Biochemist: The target is a bacterial thiamine pyrophosphate enzyme TPP-binding domain-containing protein.

Target sequence: MISRIDAIEVIADHVAANDLIISTTGMISRELFVTQDRWANFYMLGSMGLASSFGLGLALLNPNQRVIVIEGDGSALMSMGTLALIASEAPSNLVHIVLDNESYESTGGQVTITRQIDLSQIAESSSYQHVERVEGGVQLERALERCNFTPGPHFILSKVGIEQVEDISRVTHIPIEIRDRFLSVVLKNPSA

Starting minibinder: MKKDSLYQLLKRSFYEALDAYSKIREDDDSDDIVSFIFALTQFTEVLFLFRFFKDDDDLVDFFF

Computed backbone of the complex, before any changes:
């Protein structure tokens, strides 16, 4: 089982220059930032659970650009209703990646919600056209390669470890800079 | 089916969320973050309206 930042490195290695990435707030955005900061990266702030909605809207408004959403299992659980909406709108250009870090801790009376709910099965039941549940870097890489020649929406649930990387930098760009850089990529690739 | 007005509403609310995002300051002003969350939540509601309403007449009736 690979770490979350290692999974983000695999994802970053498989994005084209014009691909748009929307990353959920917090550590996922920080890990993406230190891995491969790009003008086409939009680092969400303060809004857990809304990355997939933002990504759906962007994919609908920009059908000629690939939109990649990277969020954690907690964020995805907060917005499970959006899975049905994404599947129903069927944006061919959306790749929806959930990095799922299962708890390895067990108490005699506590079970984490992620052990009771398989988000990949929820995505499949919501009628996503393509759903993959992957473990490790090789499976993740192959799933990303399949996105290149199969129309979306793609749902990829990548199982990741809970290992934390120490001293990860915060995203040092201020929000207006992030928006302006991101929008410049969006506007240079207008919808057909 | 006529979704042109709903599409423009979706587009407007998306760019309003981007505008609210750009106003977030790093100096611990939670009001800016809350404003972004509200704008983004409004955008999310527009996404659901886009799904449930097929033309402008439905949208007008919703507001009354």
């Amino acid at each position: 089982m690979i770490s979350r930042i290692d999974a983000i490195e695999v994802i970053a290695d498989h994005v084209a220059a014009n691909d748009l990435i929307i990353s959920t707030t917090g550590m996922i955005s920080r890990e993406l930032f230190v891995t491969q900061d790009r003008w086409a990266n939009f680092y969400m702030l303060g809004s857990m659970g809304l990355a997939s909605s933002f990504g759906l809207g962007l994919a609908l408004l920009n059908p000629n650009q690939r939109v990649i959403v990277i969020e954690g299992d907690g964020s995805a659980l907060m917005s499970m209703g959006t899975l049905a909406l994404i599947a129903s709108e069927a944006p061919s250009n959306l790749v929806h990646i959930v990095l799922d870090n299962e708890s390895y801790e067990s108490t005699g009376g506590q079970v984490t919600i992620t052990r009771q709910i398989d988000l990949s099965q929820i995505a499949e039941s919501s009628s996503y056209q393509h759903v993959e549940r992957v473990e490790g870097g090789v499976q993740l890489e192959r799933a990303l390669e399949r996105c290149n020649f199969t129309p979306g929406p793609h749902f990829i649930l990548s199982k990741v470890g809970i290992e934390q990387v120490e001293d990860i930098s915060r995203v040092t760009h201020i929000p207006i800079e992030i928006r302006d850089r991101f929008l410049s990529v969006v506007l240079k690739n207008p919808s057909a | 089916m006529k979704k042109d007005s709903l599409y423009q509403l979706l587009k407007r609310s998306f760019y309003e969320a981007l505008d609210a995002y750009s106003k977030i300051r790093e100096d611990d002003d939670s009001d800016d973050i809350v404003s972004f969350i509200f704008a983004l939540t409004q955008f999310t509601e527009v996404l659901f309206l886009f799904r449930f309403f097929k033309d402008d007449d439905d949208l007008v009736d919703f507001f009354f």

All structures and effects on binding here are computed predictions, not measurements.

Tell me if the binder swap F36E compromises binding.

Structural biologist: F36, in the second helix, has no assignable contacts because the starting design lacks a reliable pose. Yes, predicted binding is compromised, so the start remains the incumbent. Trading an aromatic ring for a charge yields no settled pose to explain the loss.

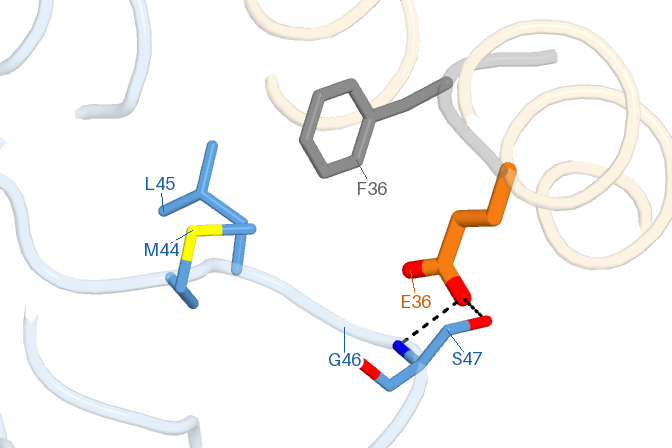
Binder swap F36E near target M44, L45, G46 and S47, with the old side chain gray, the new one orange and target residues blue. Only one of the repeated predictions is pictured each time, with dashes for its possible hydrogen bonds; only those that persist from model to model count as bonds in the text.

Biochemist: Would you expect E26K with L47M to loosen the binder's hold?

Structural biologist: Neither binder E26, in a loop, nor L47, in the second helix, has known partners. No, the predicted hold is about the same. The charge reversal and more flexible methionine leave the pose unresolved, and neither is kept.

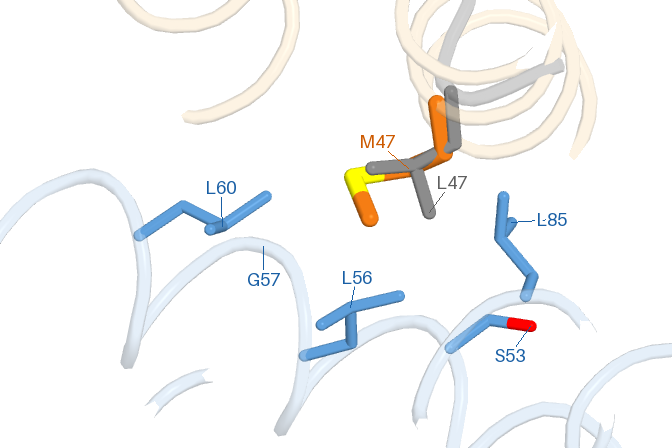
L47M beside target S53, L56, G57, L60 and L85.

Biochemist: Say what Y15W with F36I does to the interaction.

Structural biologist: These enlarge a first-helix ring and remove a second-helix one, both without defined contacts. The modelled interaction loosens. With the pose still uncertain, I can't blame either swap.

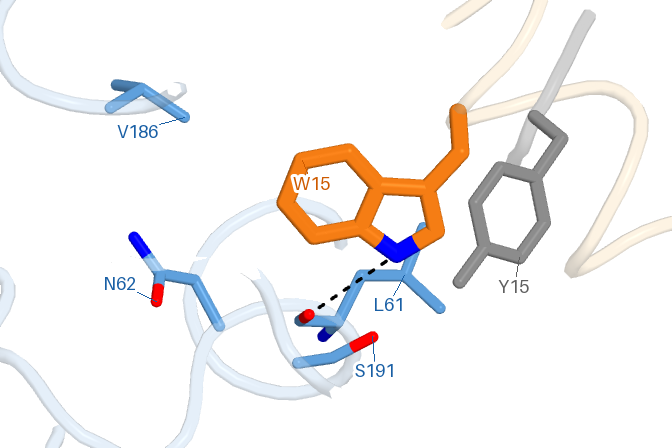
Y15W near target L61, N62, V186 and S191, with the old binder laid onto the new pose.

Biochemist: Does S22W with F43L compromise binding?

Structural biologist: Binder S22 and F43 lie in the first and second helices, partners unknown. Yes, predicted binding suffers. One site gains bulk and the other loses it, but no dependable pose shows which matters.

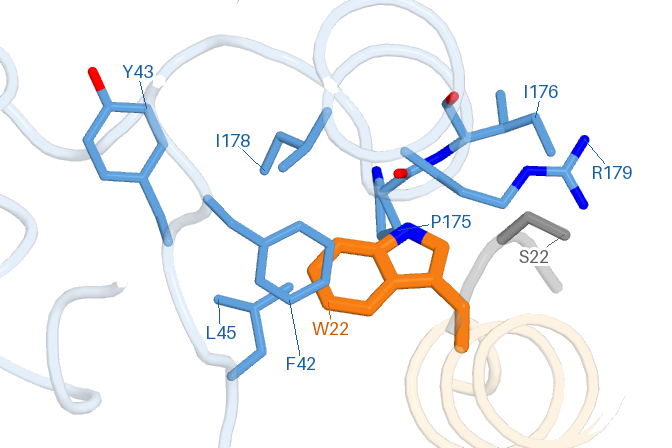
S22W among target F42, L45, P175, I176 and R179.

Biochemist: Would you expect F63L to loosen the hold?

Structural biologist: Binder F63 is in the third helix, with no established contacts. No, the computed hold hardly changes. The smaller hydrophobic residue leaves placement uncertain, and the incumbent stays.

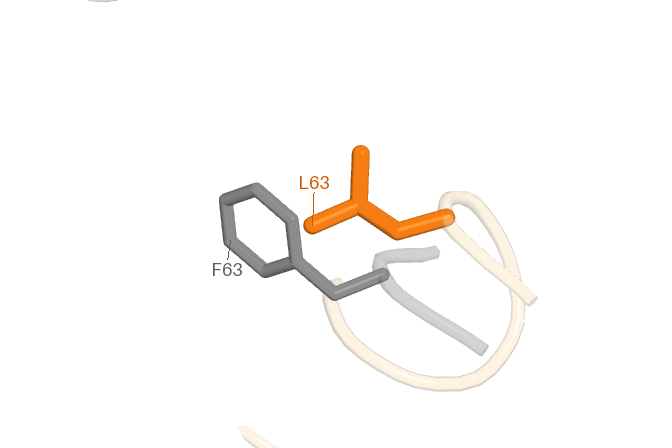
F63L, with no target residue close enough to draw.

Biochemist: What does Y7R with R51K do to the interaction?

Structural biologist: Binder Y7, in the first helix, and R51, in the second, have no clear partners. Nothing notable happens to the predicted interaction. Adding one positive charge and exchanging another doesn't settle the pose, so both are dropped.

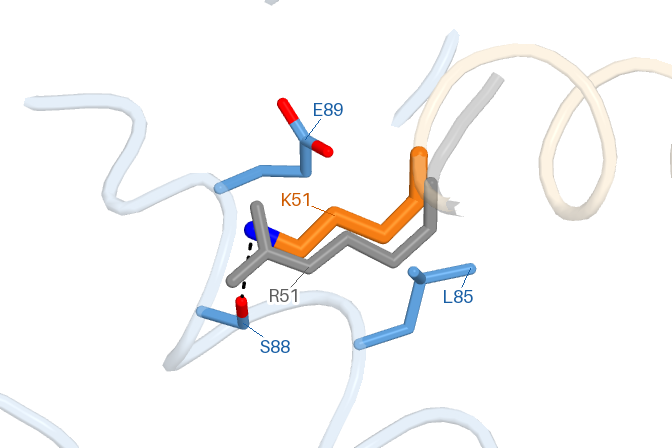
R51K near target L85, S88 and E89.

Biochemist: Tell me if Y21F with L40E compromises binding.

Structural biologist: These remove a first-helix hydroxyl and put a charge in the second helix, at sites with undetermined contacts. Yes, binding is predicted to weaken. Burying glutamate could be costly, but no trustworthy pose supports that guess.

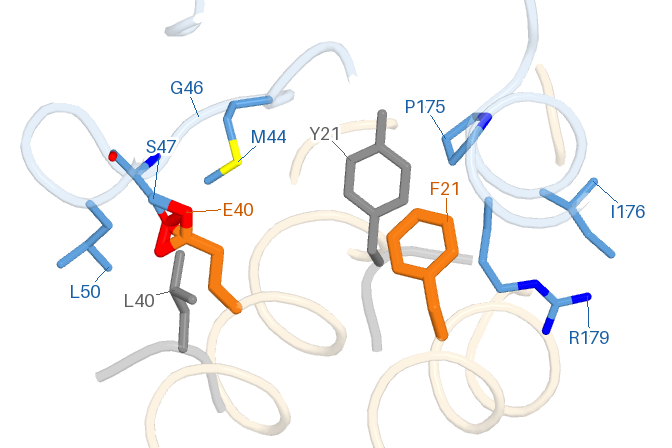
Y21F and L40E with target M44, S47, L50, P175 and R179.

Biochemist: Would Y15D with S22A loosen the hold?

Structural biologist: Both sit in the binder's first helix, again without assignable contacts. No, the expected hold is essentially unchanged. The smaller side chains bring no definite pose, and the start remains the incumbent.

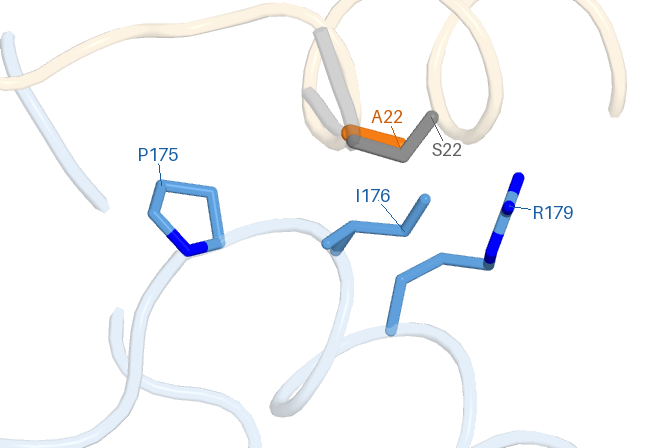
S22A near target P175, I176 and R179.

Biochemist: Say what A17V with E26G does to the interaction.

Structural biologist: Binder A17, in the first helix, and E26, in the loop, have no defined partners. The predicted interaction tightens greatly, making this mutant the incumbent. A credible pose emerges, with V17 against target F54, while G26 makes no consistent contact. Valine may fill a hydrophobic gap and glycine may let the loop turn more easily, but their contributions aren't separated.

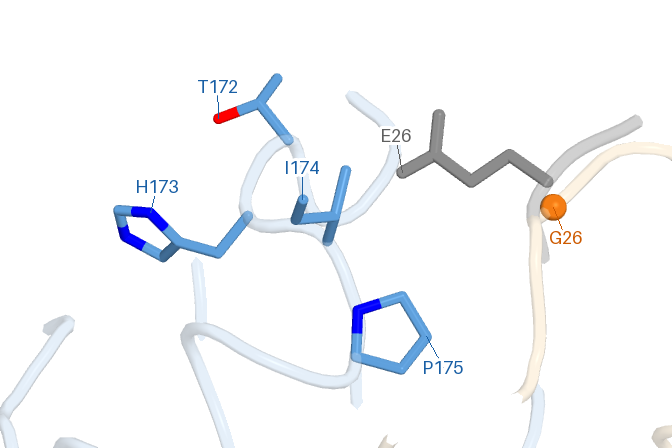
E26G near target T172, H173, I174 and P175.

Biochemist: Tell me if L18Y compromises binding.

Structural biologist: Binder L18, in the first helix, rests against target F42 and R179. Yes, predicted binding is badly compromised, and leucine stays. The mutant has no reliable pose, perhaps because tyrosine's larger, rigid ring can't fit that space.

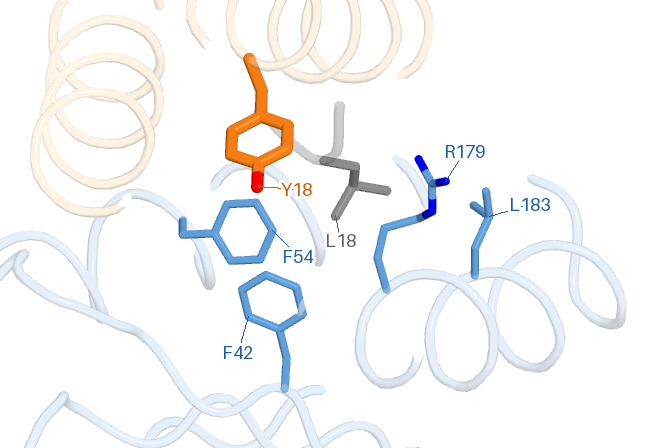
L18Y with target F42, F54, R179 and L183, the mutant laid onto the earlier design's pose.

Biochemist: Would you expect Y7R with D27E to loosen the hold?

Structural biologist: Binder Y7 only grazes target L60 and L61, and D27, in the loop, has no lasting contact. No, the modelled hold tightens, and both swaps carry forward. E27 lies against target R170 and forms a salt bridge, while R7 just brushes target L61. Elsewhere, binder F36 gains contact with target M44, and binder L10 loses target L60. Glutamate's extra reach plausibly helps, though this pairing can't isolate it.

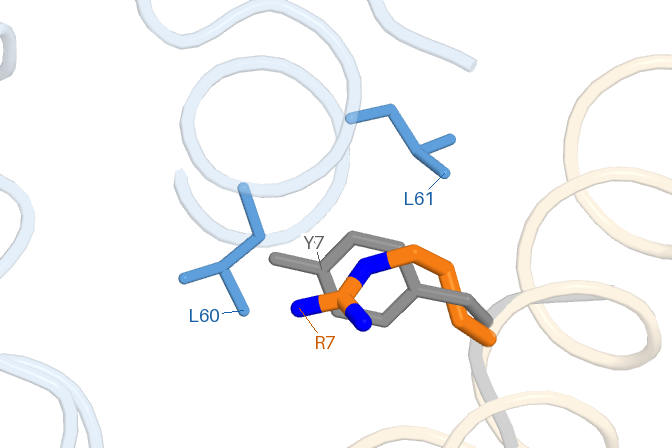
Y7R beside target L60 and L61.

Biochemist: Say what Y21I with T44L does to the interaction.

Structural biologist: Binder Y21 nestles among target F42, L45, P175 and I178 and hydrogen-bonds to the backbone of target Y43. Binder T44, in the second helix, meets target S53. The predicted interaction loosens sharply, so neither swap is kept. The pose becomes uncertain. Isoleucine lacks tyrosine's ring and hydroxyl, a likely cause, although T44L may contribute.

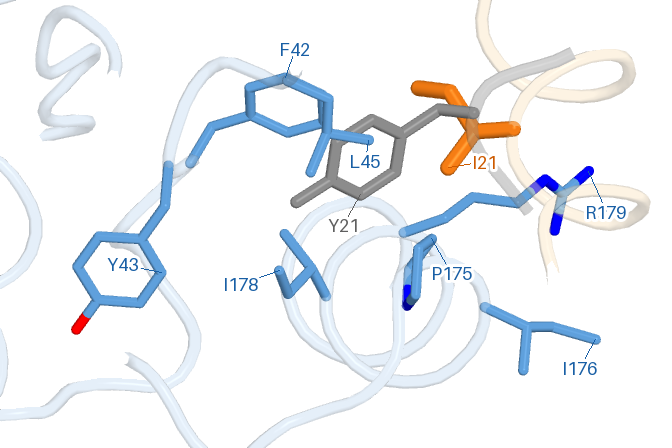
Y21I among target F42, Y43, L45, P175 and I178.

Biochemist: Does T44K compromise binding?

Structural biologist: The incumbent's T44 still touches target S53. The swap strengthens predicted binding, and this mutant takes over. K44 touches that same serine, so the contacts don't explain why a longer, positively charged side chain helps.

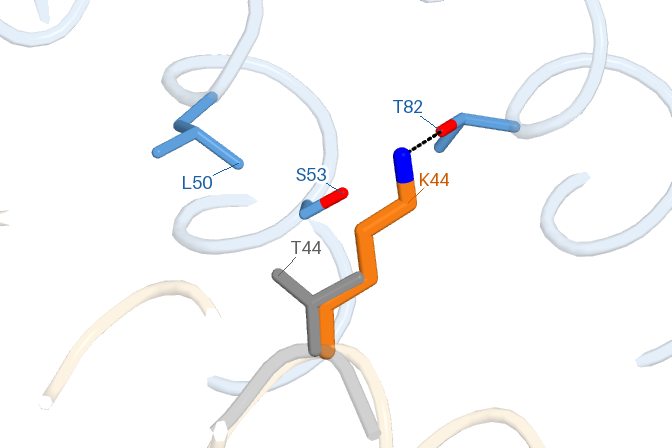
T44K near target L50, S53 and T82.

Biochemist: Would you expect E27I to loosen the hold?

Structural biologist: Binder E27 leans on target R170 and pairs with its charge. Yes, the predicted hold loosens, and glutamate stays. I27 still touches the arginine but can't form the salt bridge, and binder L47 loses contact with target G57. Since the shorter aspartate makes no stable contact, this position probably needs both charge and reach.

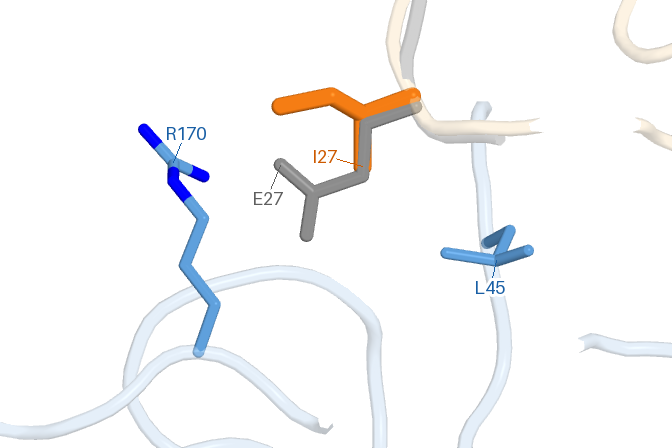
E27I beside target L45 and R170.

Biochemist: Say what I24A does to the interaction.

Structural biologist: Binder I24, in the loop, sits against target L45 and P175. The computed interaction becomes far looser, so isoleucine stays. A24 reaches only the proline. Binder F36 picks up target L45, but binder E27 no longer lies snugly against target R170. Isoleucine's bulk probably both covers a hydrophobic patch and positions the loop.

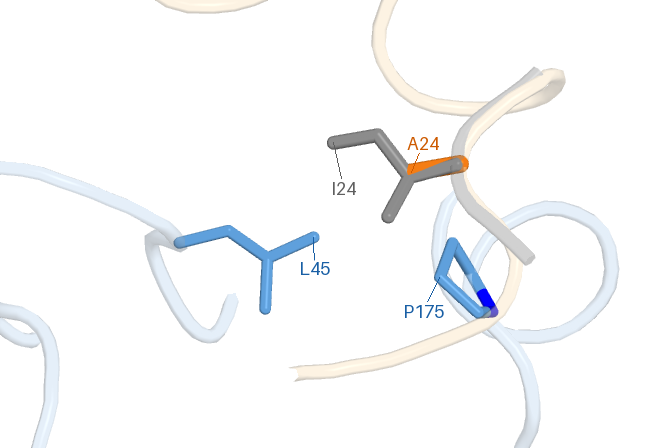
I24A beside target L45 and P175.

Biochemist: Which design comes out best overall?

Structural biologist: The one carrying Y7R, A17V, E26G, D27E and T44K. Its interface is confidently modelled, and it is predicted to bind far better than the start.

Final sequence: MKKDSLRQLLKRSFYEVLDAYSKIRGEDDSDDIVSFIFALTQFKEVLFLFRFFKDDDDLVDFFF

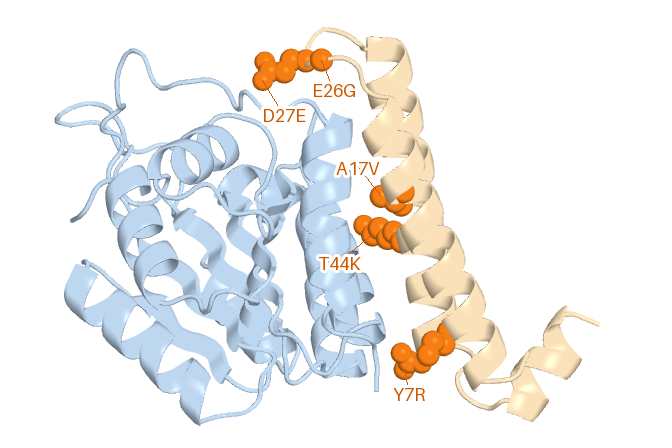
The final complex, target pale blue and binder pale orange, with side chains that differ from the start as orange spheres.

Biochemist: What does this target want from a binder?

Structural biologist: The predictions favor closely fitted hydrophobic side chains, supported by well-placed polar groups. In the binder's first helix, aromatic F14 and compact V17 cover target F54, while L18 meets target F42, R179 and L183. Binder Y21 supplies a ring for the patch around target L45 and P175, plus a hydrogen bond to target Y43's backbone. Binder R7 hydrogen-bonds to target L60's backbone in the final model, though its own benefit is unproven.

In the binder's loop, they favor a bulky hydrophobic residue at 24 and an acid at 27 long enough to reach target R170. Glycine at 26 is supported only together with valine at 17.

In the second helix, binder L40, F43 and L47 line the target helix bearing L50, F54 and G57, although swaps there come only from designs without a settled pose. Lysine is favored over threonine at binder position 44.

The changes to avoid in the binder are tyrosine at 18, shrinking I24 to alanine, removing the charge at 27, and combining Y21I with T44L.